The target is the putative pre-16S rRNA nuclease from Spiroplasma.

Target sequence: MAKYYLAVDVGSKTLGLATSQGLIATGYGVYRFPENDFLQAAQYLAGLITTEQFSDIIVGYPKNMNNTIGPRALMVSDFVNLLKQLLDPTITIHLVDERLTTHQAHQIMLEANLSRQKRKQKKDSLAAQLILETYLHQK

Starting binder sequence: DLEEDLRKYLNAIRRLLELIIELIREIIRVINESGDEERIRELAREIIYIIRMVIGVMEYMIEDIEDAQ

Computed backbone of the complex, before any changes:
């Protein structure tokens, strides 16, 4: 199966998305859903994955700096479990261990980049893009 | 507004540098407590990653100044 990557930054109201067919990640957009409606988010994502034929799904997994599991990581785990129930077993989901400092750095960059992207109207999928680039460079 | 954008970029650089300082302090702690070389390397890679972000913001600043001329 040809590799087509989708990275997902899971929030309580949003999925930030980025894609790649190789080593370079490109922003793919943001899907908004009712707060904590992870079934709706998972159904949307599973439909997108199937329609666009993504082979590998990369999900950021934000552990605390001391490598312990906090509430945000648990939320992501729950979301991934829902998503697995909706996907063809041949599609692989990878968790990318992401420290809170890395997540904070991504947020700082998102805020700074907004002043340059005023006309583009993209709610930035920068977090998903950086998650995907991290995964691709570790391979 | 160039001046406002430059202030935002400088604030972003300051905040990124603070994260680097936190990571350096953690490396020092690991050296003193265990000397875990794999942990030290992992933290150093994160610092390098954040340094690349700082460089990127500086490049934005330079571009914006040049575009204003």
């Amino acid at each position: 199966m040809a590799k087509y990557y989708l990275a997902v930054d899971v929030g309580s109201k949003t999925l930030g998305l980025a894609t790649s067919q190789g080593l370079i990640a490109t922003g793919y957009g943001v899907y908004r859903f009712p707060e904590n409606d992870f079934l709706q988010a998972a159904q949307y994502l599973a439909g997108l994955i199937t329609t666009e034929q993504f082979s590998d799904i990369i999900v950021g997994y934000p552990k605390n700096m001391n490598n312990t599991i906090g509430p945000r990581a648990l939320m992501v785990s729950d979301f991934v479990n829902l998503l697995k129930q909706l996907l063809d077993p041949t599609i692989t989901i990878h968790l990318v261990d992401e420290r809170l400092t890395t997540h904070q750095a991504h947020q700082i960059m998102l805020e700074a980049n907004l002043s340059r992207q005023k006309r583009k109207q993209k709610k930035d999928s920068l977090a998903a893009q950086l998650i995907l680039e991290t995964y691709l460079h570790q391979k | 507004d160039l001046e406002e954008d430059l202030r935002k970029y400088l604030n972003a650089i300051r905040r990124l540098l603070e994260l680097i300082i936190e990571l350096i302090r953690e490396i020092i702690r690991v050296i003193n407590e265990s000397g875990d070389e794999e942990r030290i390397r992992e933290l150093a890679r994160e610092i390098i990653y954040i340094i690349r972000m700082v460089i990127g913001v500086m490049e934005y600043m330079i571009e914006d100044i040049e575009d204003a001329q």

All structures here are computer models, and the effects on binding are predictions that have not been tested in the lab.

## Variant 1: Glu46Asp and Tyr60Trp

Two substitutions in the binder's second helix, Glu46Asp and Tyr60Trp, are predicted to boost binding greatly. The starting design cannot be placed reliably on the target, but this variant can. Asp46 forms a salt bridge with target Arg99, while Trp60 rests against target Met109, Ala112, Asn113, Arg116 and Leu126. The broad indole ring may cover this patch better than tyrosine, though either substitution could be responsible. This becomes the parent sequence, the design on which further changes are made.

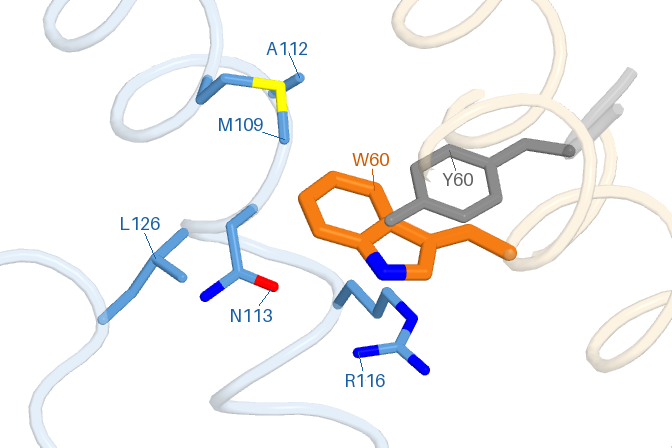
Tyr60Trp, with the old side chain in gray, the new one in orange, and target Met109, Ala112, Asn113, Arg116 and Leu126 in blue. Here and below, any dashes link polar atoms that lie close in one sampled model; some don't hold up in repeat predictions, and the text doesn't count them.

## Variant 2: Asp5Ala and Arg41Lys

With Asp5Ala and Arg41Lys, predicted affinity decreases sharply, and the binder has no dependable position. In the parent sequence, Asp5 on the first helix hydrogen-bonds to target Ser115 and pairs with target Arg119. Alanine can do neither. Since binder Arg41 has no lasting contact with the target, the missing carboxylate is the likelier cause. Neither substitution is kept.

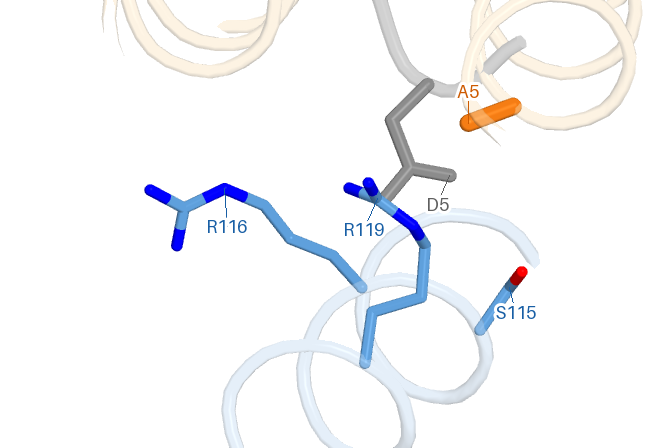
Asp5Ala beside target Ser115, Arg116 and Arg119.

## Variant 3: Arg15Gln, Val30Thr and Met53Leu

Together, Arg15Gln, Val30Thr and Met53Leu increase predicted affinity. Gln15 stays against target Ile108 but gives up arginine's salt bridge to target Glu111. Leu53 keeps target Met109 and loses Ala105, and binder position 30 makes no consistent contact either way. Meanwhile, binder Tyr49 shifts its packing from target Thr102 to His106. These contacts offer no clear explanation for the gain. All three substitutions enter the parent sequence.

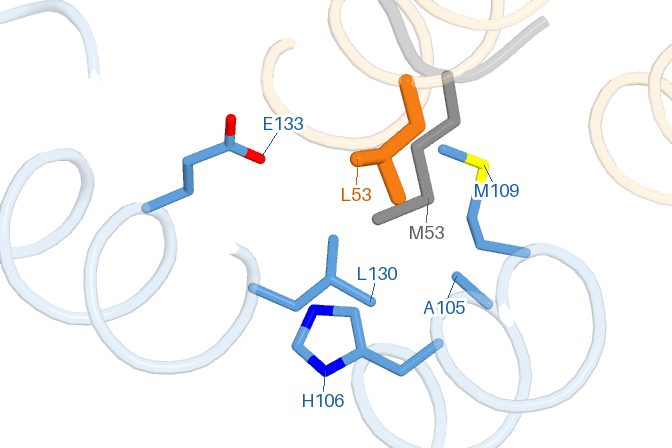
Met53Leu among target Ala105, His106, Met109, Leu130 and Glu133.

## Variant 4: Asp1Ala and Arg45Met

Asp1Ala and Arg45Met leave predicted affinity essentially unchanged. Position 1, at the binder's tip, does not steadily engage the target. Met45 loses arginine's hydrogen bond to the backbone of target His137, but its own backbone still bonds to that residue. A main-chain contact needs no particular side chain, which may explain the tolerance. The parent sequence stays as it is.

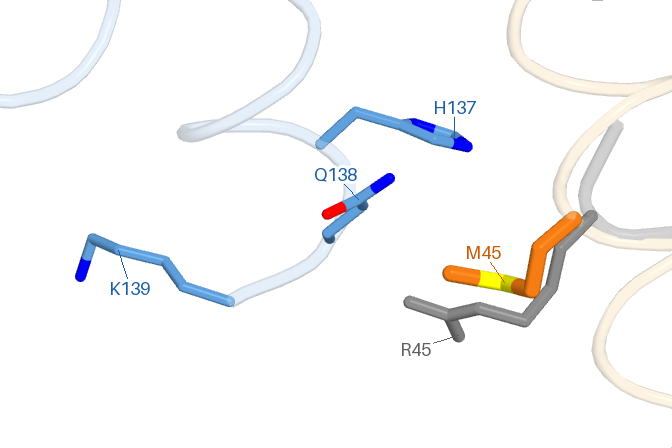
Arg45Met near target His137, Gln138 and Lys139.

## Variant 5: Glu42Gln and Asp46Asn

Turning two acids into amides, Glu42Gln and Asp46Asn, is predicted to diminish binding. Both acids form salt bridges with target Arg99 in the parent sequence, and neither amide holds on to the target. Because the side chains keep nearly the same shape, the result suggests that negative charge matters here, without showing which acid matters more. Both acids stay.

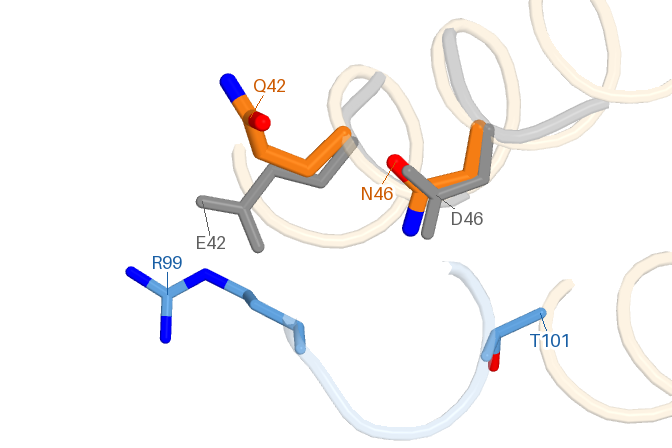
Asp46Asn and Glu42Gln with target Arg99 and Thr101.

## Variant 6: Asp46Met and Tyr49Gln

Asp46Met and Tyr49Gln bring a large decrease in predicted affinity. Met46 touches target Thr101 instead of pairing with Arg99. Binder Tyr49 hydrogen-bonds to target His106 and Thr134 and lies against His106, Glu133 and His137, whereas glutamine engages only target Gln138. Binder Arg45 and Arg52 also lose their hydrogen bonds to target His137. New packing, of Arg52 against that histidine and binder Leu53 against target Ala105, apparently cannot compensate, and the variant is dropped.

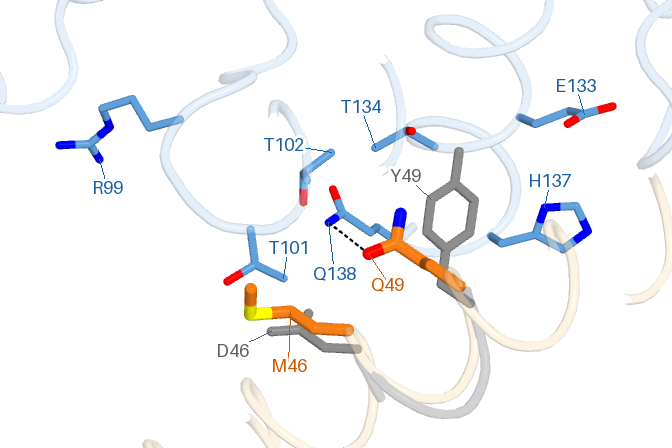
Tyr49Gln and Asp46Met with target residues including Arg99, Thr101, Thr134, His137 and Gln138.

## Variant 7: Trp60Phe and Asp64Ala

Trp60Phe with Asp64Ala is predicted to diminish binding severely, leaving no trustworthy model of the complex. Phenylalanine offers less surface than tryptophan to the patch around target Met109 and Leu126. Alanine cannot make Asp64's salt bridges to target Arg119 and Lys120. Either loss could account for the result, and the parent sequence stands.

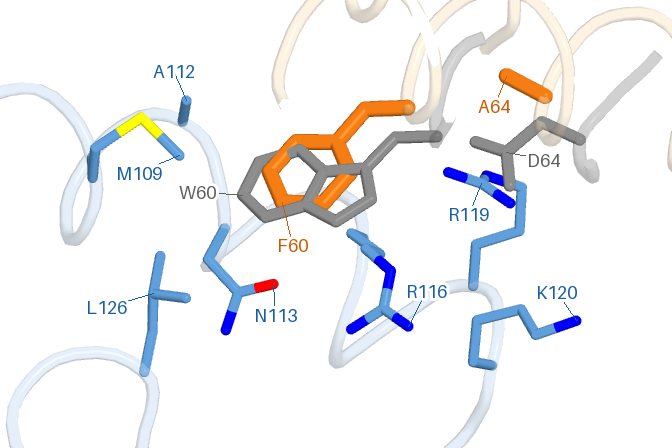
Trp60Phe and Asp64Ala facing target residues including Met109, Arg116, Arg119, Lys120 and Leu126.

## Variant 8: Trp60Asp and Asp64Glu

When the same positions take Trp60Asp and Asp64Glu, predicted affinity decreases steeply and the binder's placement is uncertain. Glu64 preserves the negative charge, albeit with a longer reach, while Asp60 replaces a large ring with a small charged group beside partly nonpolar target surface. Losing the ring seems the more damaging change, though it is not tested alone. Both substitutions are discarded.

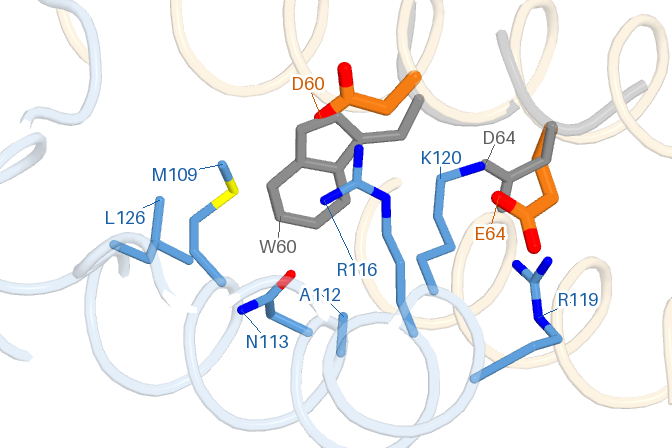
Trp60Asp and Asp64Glu laid onto the parent sequence's pose, near target Met109, Arg116, Arg119, Lys120 and Leu126.

## Variant 9: Lys8Ile, Ala12Leu and Tyr49Phe

The combination of Lys8Ile, Ala12Leu and Tyr49Phe greatly decreases predicted affinity, and no convincing bound arrangement emerges. Phenylalanine lacks the hydroxyl that lets Tyr49 hydrogen-bond to target His106 and Thr134. On the binder's first helix, Lys8 only grazes target Ser115, and Ala12 brushes target Ile108 and Ala112, where leucine might be crowded. These effects cannot be separated, and none of the substitutions is retained.

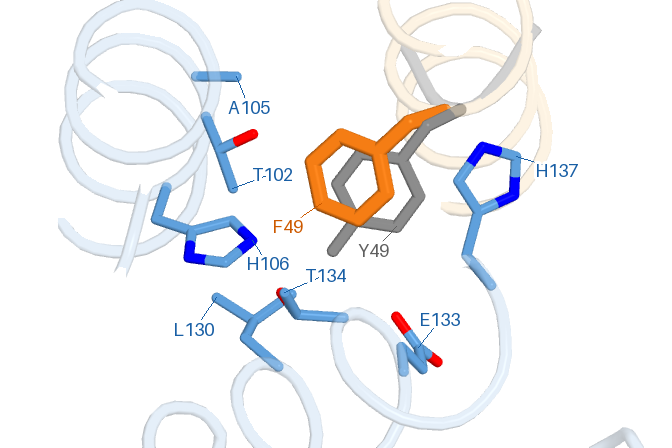
Tyr49Phe laid onto the parent sequence's pose, among target residues including His106, Glu133, Thr134 and His137.

## Variant 10: Leu16Ile, Ile48Val and Glu63Val

Leu16Ile, Ile48Val and Glu63Val are predicted to diminish binding drastically. The variant does not dock reliably, so the clues come from the parent sequence, which remains in place. There, Leu16 sits against target Ala105 and Ile108, Ile48 leans on target His137, and Glu63 pairs with target Arg116. Reshaping one nonpolar side chain, shortening another and removing a charge could each contribute.

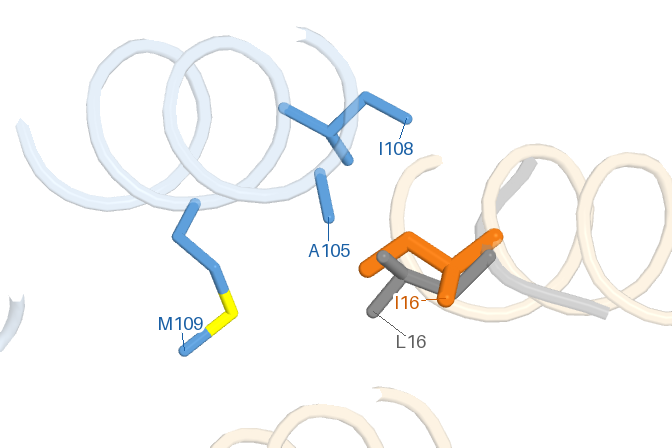
Leu16Ile superimposed on the parent sequence's pose, beside target Ala105, Ile108 and Met109.

## Variant 11: Glu38Arg and Arg52Lys

With Glu38Arg and Arg52Lys, both in the second helix, predicted affinity increases. Lys52 hydrogen-bonds to target His137 just as arginine does, and binder position 38 has no persistent target partner before or after. The contacts therefore do not explain the improvement. Both substitutions are carried into the parent sequence.

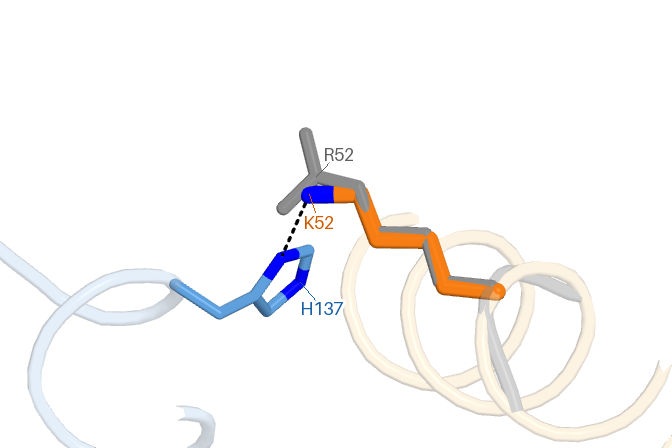
Arg52Lys next to target His137.

## Variant 12: Asp5His and Leu53Ile

Introducing Asp5His and Leu53Ile decreases predicted affinity by a wide margin and leaves the binding mode unresolved. Histidine lacks the negative charge that Asp5 presents to target Arg119. Leu53, which now contacts both Ala105 and Met109 on the target, gives way to an isomer that branches closer to the backbone and may fit less well. The parent sequence is kept.

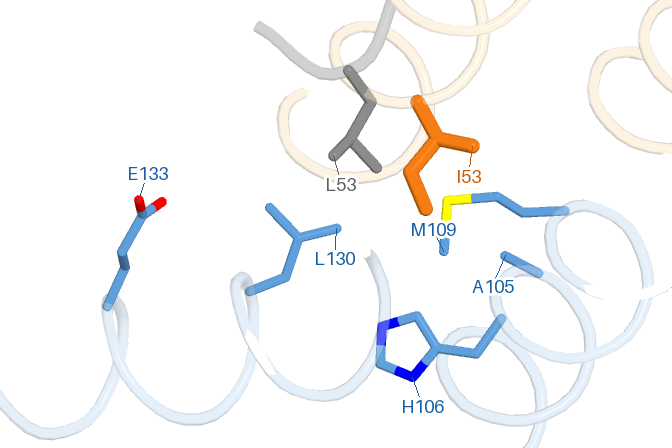
Leu53Ile among target Ala105, His106, Met109, Leu130 and Glu133.

## Variant 13: Leu16Val and Asp64Gln

Leu16Val plus Asp64Gln is predicted to diminish binding greatly, with no reliable placement on the target. In the current parent sequence, Asp64 forms salt bridges with target Arg116, Arg119 and Lys120, a positive cluster that neutral glutamine probably suits less well. Valine may also be too short to match Leu16's contact with target Ala105 and Ile108. This variant is set aside.

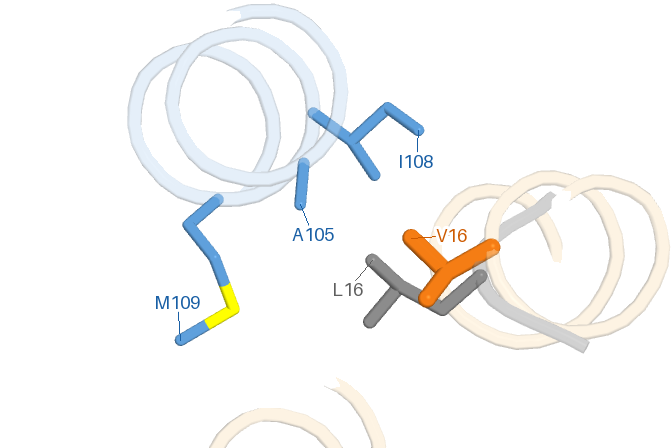
Leu16Val laid onto the parent sequence's pose, with target Ala105, Ile108 and Met109.

## Variant 14: Leu16Phe and Glu63Asp

After Leu16Phe and Glu63Asp, predicted affinity holds roughly steady. Phe16 keeps target Ala105 and Ile108 and also reaches Met109, which binder Val57 no longer touches. The shorter Asp63 loses the salt bridge to target Arg116, while binder Asp46 gains a hydrogen bond to target Thr101. Gains and losses may cancel, or all may be minor. Position 16 appears to have room for a ring, but the parent sequence is not replaced.

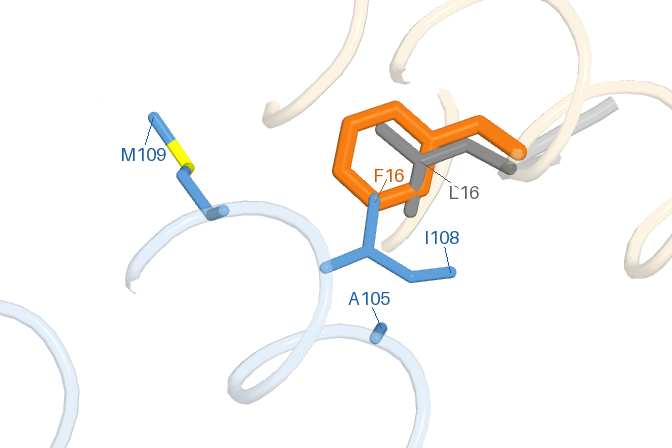
Leu16Phe beside target Ala105, Ile108 and Met109.

## Variant 15: Gln15Ile and Tyr49Gln

Pairing Gln15Ile with Tyr49Gln sharply decreases predicted affinity, and the modeled complex becomes unreliable. Tyr49 nestles among target Thr102, His106, Glu133, Thr134 and His137. Glutamine can form hydrogen bonds but has no aromatic face to fill that space. Isoleucine could plausibly keep Gln15's contact with target Ile108, so suspicion falls mainly on losing the tyrosine. Neither substitution goes forward.

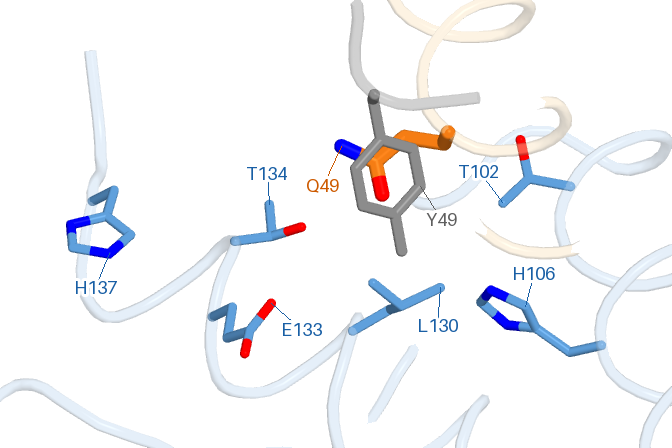
Tyr49Gln with target Thr102, His106, Leu130, Glu133, Thr134 and His137.

## Variant 16: Leu2Gln and Asp46Lys

Leu2Gln and Asp46Lys are predicted to diminish binding strongly. Binder position 2 only skims target Arg119 with either side chain. Lys46, however, loses the salt bridge to target Arg99 and puts a positive charge in its neighborhood, making the charge reversal the probable cause. Farther along the helix, binder Asp64 also loses its bridge to target Arg116. The variant is rejected.

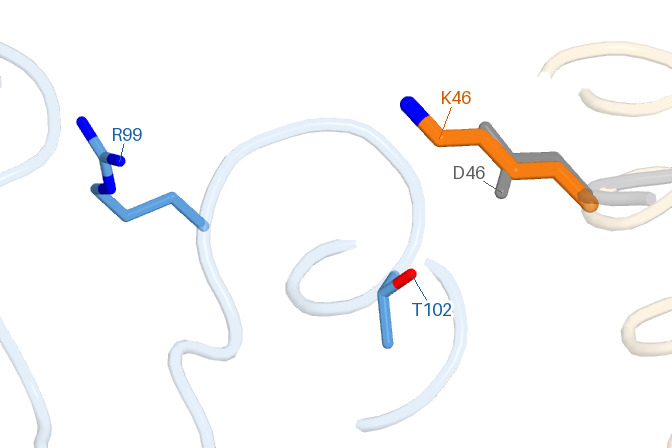
Asp46Lys near target Arg99 and Thr102.

## Variant 17: Leu16Ile and Tyr49Asn

With Leu16Ile and Tyr49Asn, predicted affinity decreases greatly, and the binder cannot be positioned with any certainty. Asparagine is probably too short to reproduce tyrosine's packing and its hydrogen bonds to target His106 and Thr134. Isoleucine may also fit poorly against target Ala105 and Ile108. The parent sequence is unchanged.

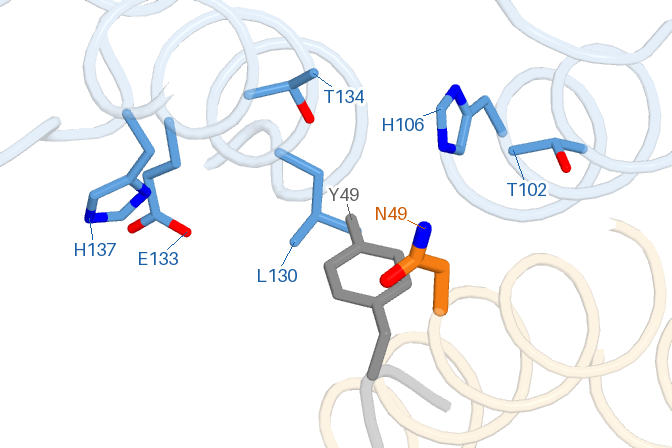
Tyr49Asn laid onto the parent sequence's pose, among target residues including Thr102, His106, Thr134 and His137.

## What the predictions favor

The best design is variant 11, with far higher predicted affinity than the start and a confidently modeled interface. It carries Arg15Gln, Val30Thr, Glu38Arg, Glu46Asp, Arg52Lys, Met53Leu and Tyr60Trp.

Final binder sequence: DLEEDLRKYLNAIRQLLELIIELIREIIRTINESGDERRIRELARDIIYIIKLVIGVMEWMIEDIEDAQ

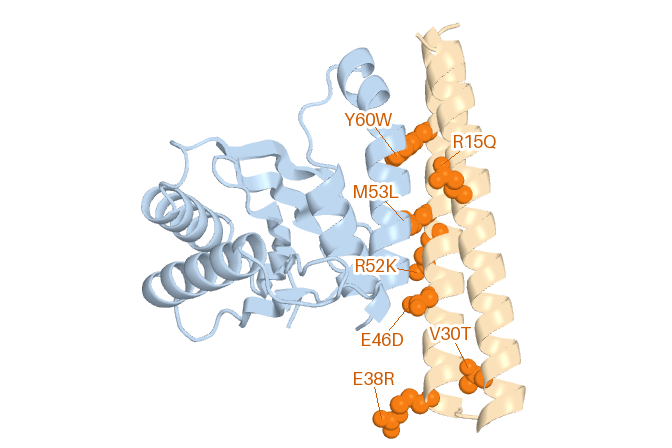
The final complex, with the target in pale blue, the binder in pale orange, and side chains that differ from the start as orange spheres.

Every variant combines substitutions, so the preferences at single positions are inferences. The predictions favor two aromatic anchors on the binder's second helix. Tryptophan at 60 spreads across the patch around target Met109 and Leu126. Tyrosine at 49 supplies both a ring for packing and a hydroxyl for target His106 and Thr134.

Nonpolar binder residues Leu16, Leu19, Leu53 and Val57 cover the target's helical face at Ala105, Ile108 and Met109. Around this core, the models favor acids facing the target's positive charges: binder Asp46 at target Arg99, Asp5 at target Arg119, and Asp64 at target Arg116, Arg119 and Lys120. Binder position 45 seems more forgiving, and either lysine or arginine at 52 can hydrogen-bond to target His137.

The predictions argue against shrinking either aromatic anchor, removing the tyrosine hydroxyl, or neutralizing or reversing those acids. They also suggest avoiding side chains that branch next to the backbone at binder positions 16 and 53. Leucine suits both, and phenylalanine appears to be tolerated at 16.